# Nanobody variants against a YlxR family protein

The site on this YlxR family protein from Mycoplasmatota posed a mixed chemical problem. Its strands and helices carried leucine, isoleucine and aromatic side chains, while nearby loops carried lysines and aspartates. A binder had to cover nonpolar surface without stranding charged groups away from water.

Target sequence: MKKYTRKCIVDQKIYPVEDLIRFTYSSDKLIIDKFFDKKIGGRGAYIFADYDKIQYAIKKRLFNRAFKTKIPANTYQNLANEVEIIWKKPKSESQM

Starting nanobody: EVQLVESGGGLVQAGGSLRLSCAASGFTSGPHSTGWYRQAPGKQRVVVASILNGVNINYANSVKGRFTISRDNAKNTVYLQMNSLKPEDTAVYYCARRSLFDEGEPNSWGQGTQVTVSS

Computed backbone of the complex, before any changes:
Amino acid sequence: MKKYTRKCIVDQKIYPVEDLIRFTYSSDKLIIDKFFDKKIGGRGAYIFADYDKIQYAIKKRLFNRAFKTKIPANTYQNLANEVEIIWKKPKSESQM
Amino acid sequence: EVQLVESGGGLVQAGGSLRLSCAASGFTSGPHSTGWYRQAPGKQRVVVASILNGVNINYANSVKGRFTISRDNAKNTVYLQMNSLKPEDTAVYYCARRSLFDEGEPNSWGQGTQVTVSS
């Protein structure tokens, strides 16, 4: 099975897609692609699945350049909220 | 769909070492965390170590400094190097995988490998 790679928009490094989160932009929404569906159309932006890198992209508005448009501040805030939900999963509870 | 197979368990004297392997027969399912869990007799299964994308590594306090988790992407395998083993480390060790986007417990589990540490 062949592994695909993509460049992370934050650090410009190449990673296997299984280590990346794919983002799309449609209807003023930044959407986290939770499935690697080969038929999802449109431009994708990829970030290595790391909280600090994703927060950096939001803070610096890196999706504007990636999607060639000025994305509204509320759209970034909605993505930031979703990212907090994903990273606040109760992982630490299973360590007790 | 992914299948996980653990290996490397066995009987070892206290102070000894073992290296567990978790081989995934595999395919792409997106960002995920692979972890080692253990279940001692009569106890709940607990996380011992986890690794996300080879960089985000977490350990239970009871194993910090003694256990090391690592990933070999080419072999689609995650390892747990266990040093300075204690009788309290005796348990069935499971590897498990959780998608970054799923909540709750891991949704892919291996069948387990027994680790027994004699005094």

All structures and binding changes here were computed from modelled interfaces rather than measured. Numbering runs sequentially along each chain, not by an antibody scheme. Each variant was made from, and compared with, the best design so far, called the template.

## F27L

This edit replaced the binder's aromatic F27, in CDR1, with leucine. The starting design had no reliable pose, so the contacts of F27 were unknown. The variant was predicted to engage the target about as strongly as the template did. Its placement was also uncertain, leaving no contacts to interpret, and F27 stayed.

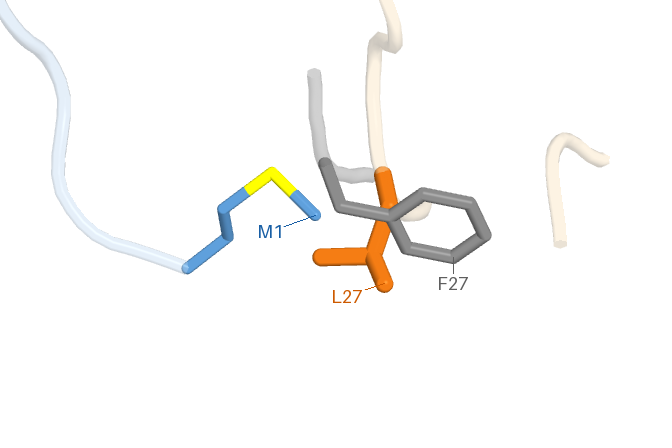
F27L near target M1, with the old side chain in gray, the new one in orange and target residues in blue. In every panel, a dashed line is a polar contact in that particular model; the text goes by what most predictions agree on, which may be fewer bonds.

## L100Q

In CDR3, L100, whose partners were likewise unknown, became a polar glutamine. The prediction for this variant was that it bound the target worse. No dependable pose emerged, though the result may have reflected a need for nonpolar character here. The edit was dropped.

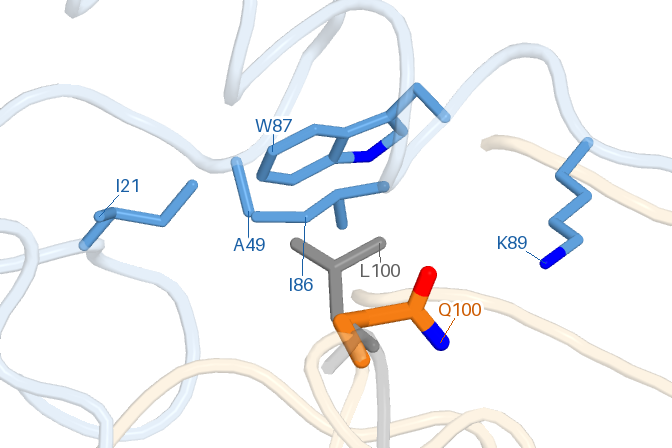
L100Q with target I21, A49, I86, W87 and K89.

## L100I

The same leucine, still without assignable contacts, became its isomer isoleucine. Modelling suggested that, upon L100I, the binder gained affinity for the target. A defined pose appeared, with I100 resting against target I21 and W87. Isoleucine branches closer to the backbone than leucine, so it may have fitted this hydrophobic patch better or restrained the loop. This variant became the template.

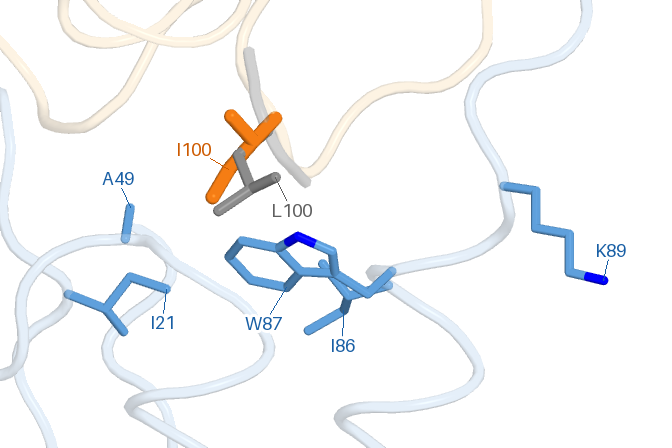
L100I with target I21, A49, I86, W87 and K89.

## G26D

CDR1 residue G26, which only grazed target M1, became aspartate. The variant was predicted to engage the target more strongly than the template did. D26 had no lasting partner, but contacts appeared elsewhere: binder N58 met target M96, binder I100 reached target I86, and binder E105 hydrogen-bonded to the backbone of target S92. The benefit was probably indirect, perhaps from replacing a flexible glycine. G26D was carried forward.

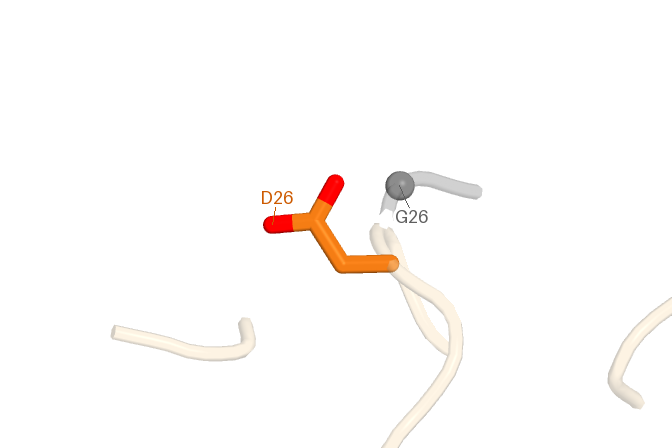
G26D, with no target residue near enough to draw.

## P31W

Tryptophan replaced P31 in CDR1, where the proline had lain against target L20 and A49. In the model, this variant bound the target worse. It could no longer be placed reliably. The large indole may have crowded a spot suited to a compact ring, or the loop may have needed proline's rigidity. P31 stayed.

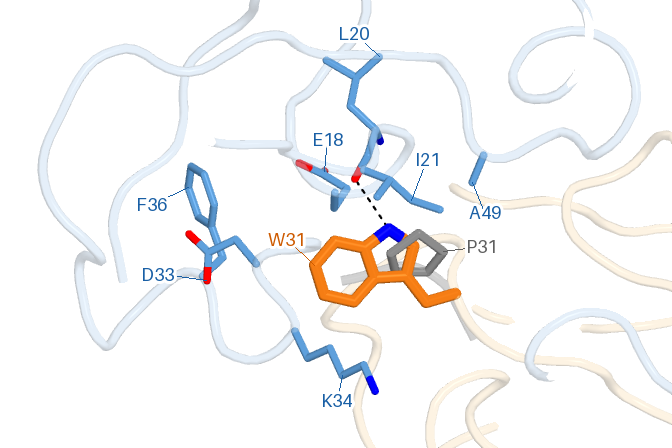
P31W with target E18, L20, I21, D33, K34, F36 and A49.

## I100L/F101L/D102F

These edits changed adjacent CDR3 residues. I100 had touched target I21, I86 and W87, F101 had touched target I21, I32, K34 and I86, and D102 had no regular partner. Modelling suggested that the binder lost a great deal of affinity, and its pose became uncertain. The return to leucine at 100 was a plausible cause, given the earlier comparison of the isomers, but this variant could not separate the edits. The template was unchanged.

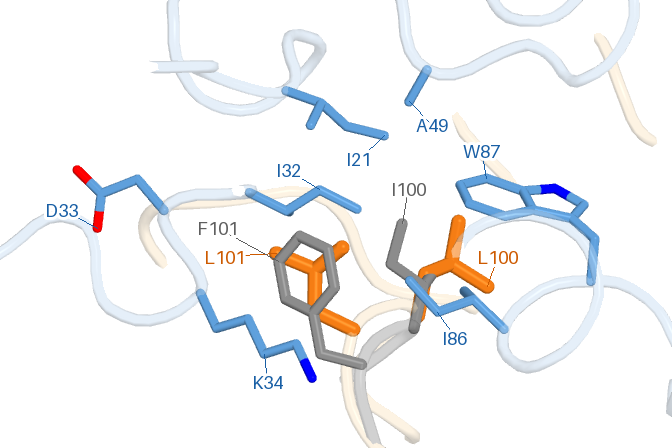
The I100L and F101L edits with target I21, I32, D33, K34, A49, I86 and W87.

## I100L/F101L/E103P

The same edits at 100 and 101, over the patch around target I21, were combined with proline in place of E103, which had leaned on target I85. The variant was predicted to engage the target far less strongly than the template did. Again there was no trustworthy pose. Suspicion fell on the shared I100L/F101L pair, and the variant was set aside.

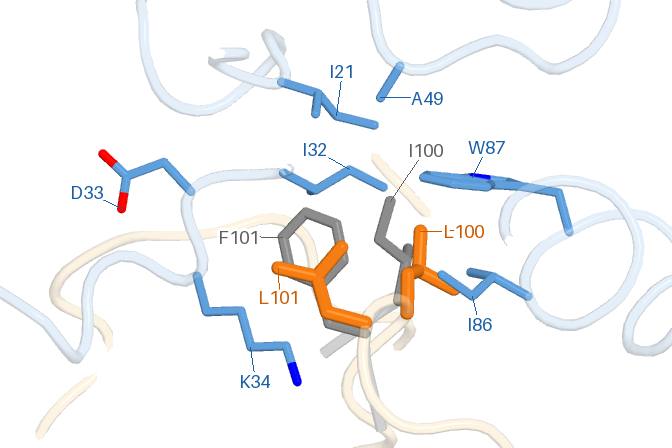
The I100L and F101L edits beside target I21, I32, D33, K34, A49, I86 and W87.

## F101L/D102F/E103P

This combination left I100 in place. It changed F101, which had spanned target I21, I32, K34 and I86, along with the unpartnered D102 and E103, the neighbour of target I85. Here the prediction was that the variant bound the target better, and it became the template.

L101 kept target I21 and K34, F102 settled against target K34 and F35, and P103 covered target I85 and I86. Binder I100 gave up target I21 and I86. Trading two acids for nonpolar rings plausibly suited this largely hydrophobic surface, although no single edit could be credited. Because all three were tolerated together, I100L became the likeliest cause of the two preceding losses.

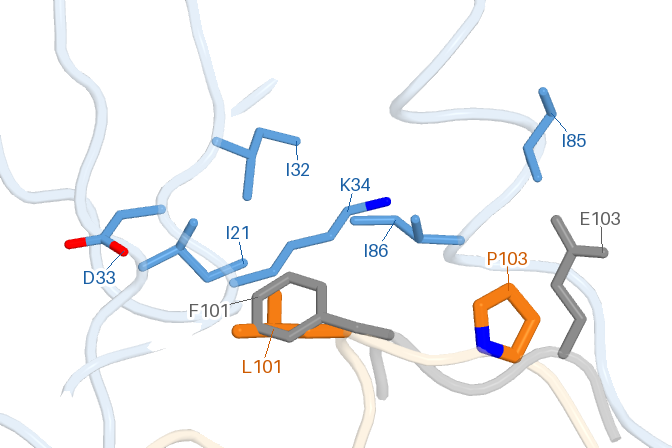
The F101L and E103P edits with target I21, I32, D33, K34, I85 and I86.

## P31Y/N58Y/L101E

One residue changed in each CDR. P31 had contacted target L20, I21 and A49, N58 target M96, and L101 target I21 and K34. Modelling suggested a large loss of affinity, with no settled pose. Tyrosine at 31 may have posed the same problem as tryptophan, and a carboxylate beside target I21 may have been costly to bury. Neither effect was isolated, nor was that of N58Y. None of the edits was kept.

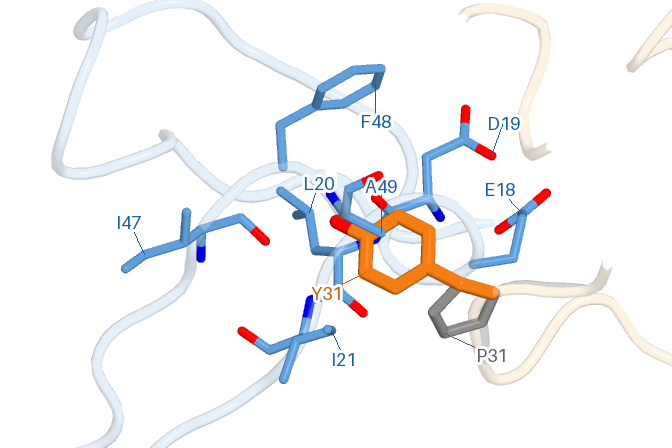
P31Y, with the variant laid onto the template's pose, near target E18, D19, L20, I21, I47, F48 and A49.

## E105S

Serine replaced E105 in CDR3. The glutamate had rested on target K91 and hydrogen-bonded to the backbone of target K91 and S92, as well as the S92 side chain. The variant was predicted to engage the target far less strongly than the template did, and its position could not be resolved. Serine was probably too short to stand in for a carboxylate accepting several hydrogen bonds. E105 stayed.

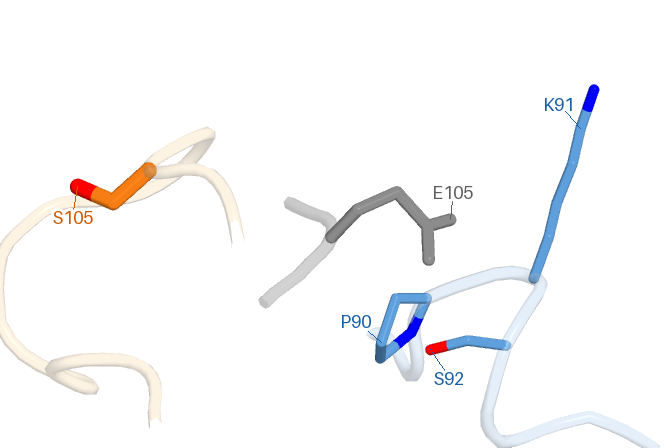
E105S, with the variant laid onto the template's pose, near target P90, K91 and S92.

## G54E

In CDR2, G54, which had no consistent target contact, became glutamate. By the model's account, this variant bound the target better. E54 found no stable partner either, but binder L52 now touched target A49 and binder N56 hydrogen-bonded to target D50. Meanwhile, binder F27 left target M1 and K3, and binder N53 left target D19. A shift in how CDR2 sat was the likely source of the gain. G54E joined the template.

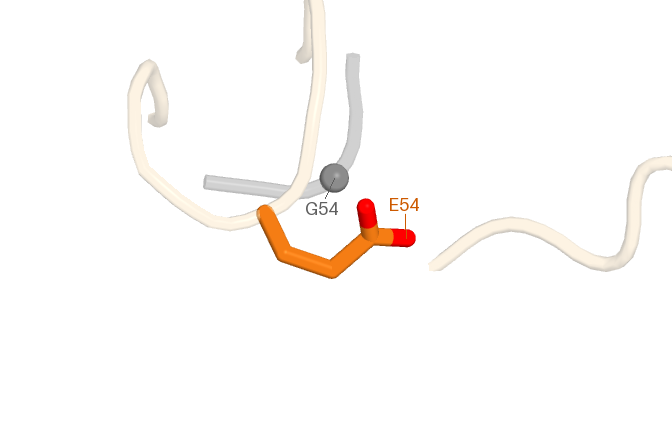
G54E, with no target residue near enough to draw.

## G30R

Arginine replaced G30, a CDR1 residue that had just brushed target E18. Modelling suggested that, upon G30R, the binder roughly retained its affinity. R30 formed a salt bridge with target D37, lay against target F35 and D37, and hydrogen-bonded to the backbone of target K34, while binder P31 lost target L20. That loss, or the cost of ordering a long side chain, may have cancelled the gains. G30 stayed.

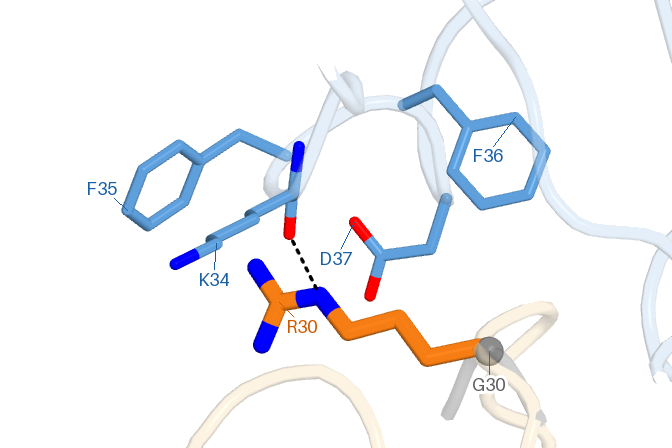
G30R with target K34, F35, F36 and D37.

## N53E

CDR2 residue N53 became glutamate. The asparagine had sat against target F48 and hydrogen-bonded to the backbone of target A49. The variant was predicted to engage the target much less strongly than the template did, and it had no credible pose. Glutamate is longer, charged and unable to donate a hydrogen bond from its side chain, any of which could have disrupted this contact. The edit was dropped.

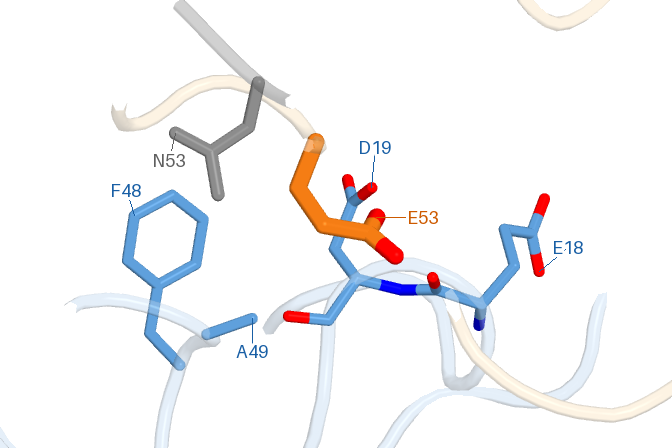
N53E, with the variant laid onto the template's pose, near target E18, D19, F48 and A49.

## S29F

Phenylalanine replaced S29 in CDR1, which had made only glancing contact with target D37. The computed result was that the variant bound about the same. F29 reached target V17 and D37, and binder F27 picked up target M1 and E18. The added contacts did not explain the flat outcome, and the template stood.

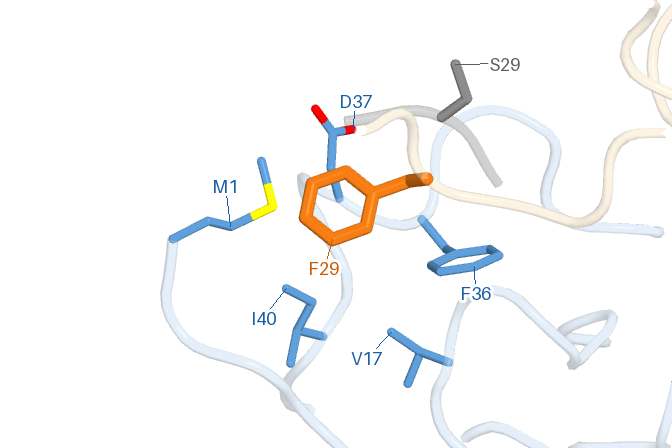
S29F with target M1, V17, F36, D37 and I40.

## F102H

In CDR3, F102, which had lain against target K34 and F35, became histidine. Modelling suggested that the binder kept about the same affinity. H102 lost target F35 but still touched target K34 and added a hydrogen bond to its backbone, apparently an even trade. F102 remained in the template.

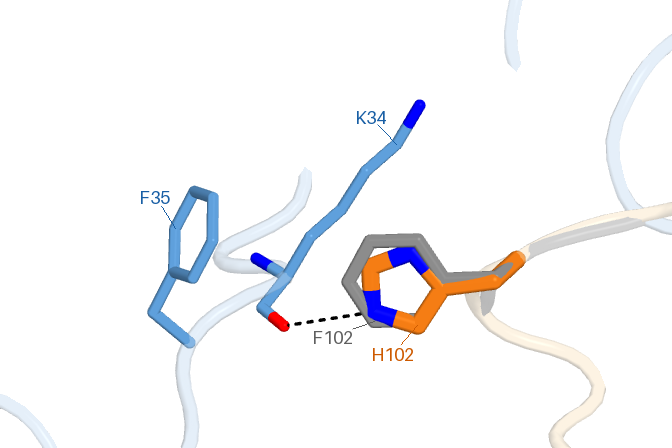
F102H with target K34 and F35.

## E105S

Serine was tried at 105 on the template that now carried G54E. Here E105 had touched target S92 and hydrogen-bonded to its side chain and to the backbone of target K91 and S92. The variant was predicted to engage the target far less strongly than the template did. This time a pose was obtained, but S105 held no persistent contact in it, supporting the inference that glutamate's reach and carboxylate mattered. E105 was retained.

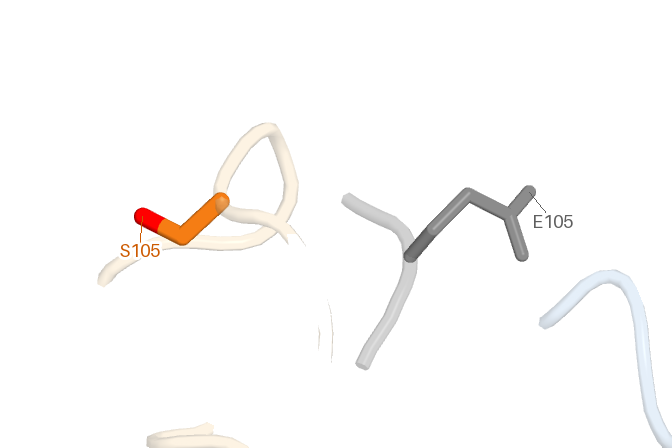
E105S, with the old binder laid onto the new pose and no target residue near enough to draw.

## G26D/G54E/L100I/F101L/D102F/E103P

The best design overall carried these six edits. It was predicted to bind far better than the start, with a confidently modelled interface.

Final nanobody: EVQLVESGGGLVQAGGSLRLSCAASDFTSGPHSTGWYRQAPGKQRVVVASILNEVNINYANSVKGRFTISRDNAKNTVYLQMNSLKPEDTAVYYCARRSILFPGEPNSWGQGTQVTVSS

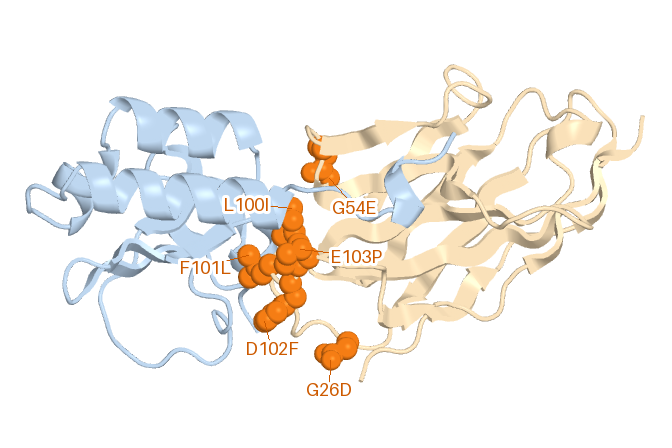
The whole final complex, with the target in pale blue, the binder in pale orange and side chains that differ from the start as orange spheres.

The predictions favored a nonpolar stretch in CDR3: isoleucine at 100 against target W87, followed by L101, F102 and P103, adopted as a set, across target I21, K34, F35, I85 and I86. Histidine served about as well at 102. They also favored a compact proline at 31 against target L20, I21 and A49, and two polar anchors to the target backbone, asparagine at 53 for target A49 and glutamate at 105 for target K91 and S92. Acidic residues in place of glycine at 26 and 54 appeared to help indirectly.

Several untested positions supported the modelled interface. Binder L52, V55 and N56 lined target F48 to D50, binder Y37 and V47 met target S92 and E93, and binder R71 and R98 formed salt bridges with target D19 and E93, respectively.

The predictions disfavored leucine or glutamine at 100, a bulky aromatic at 31, glutamate at 53 and serine at 105. Larger side chains at 29 and 30 added contacts without improving predicted binding.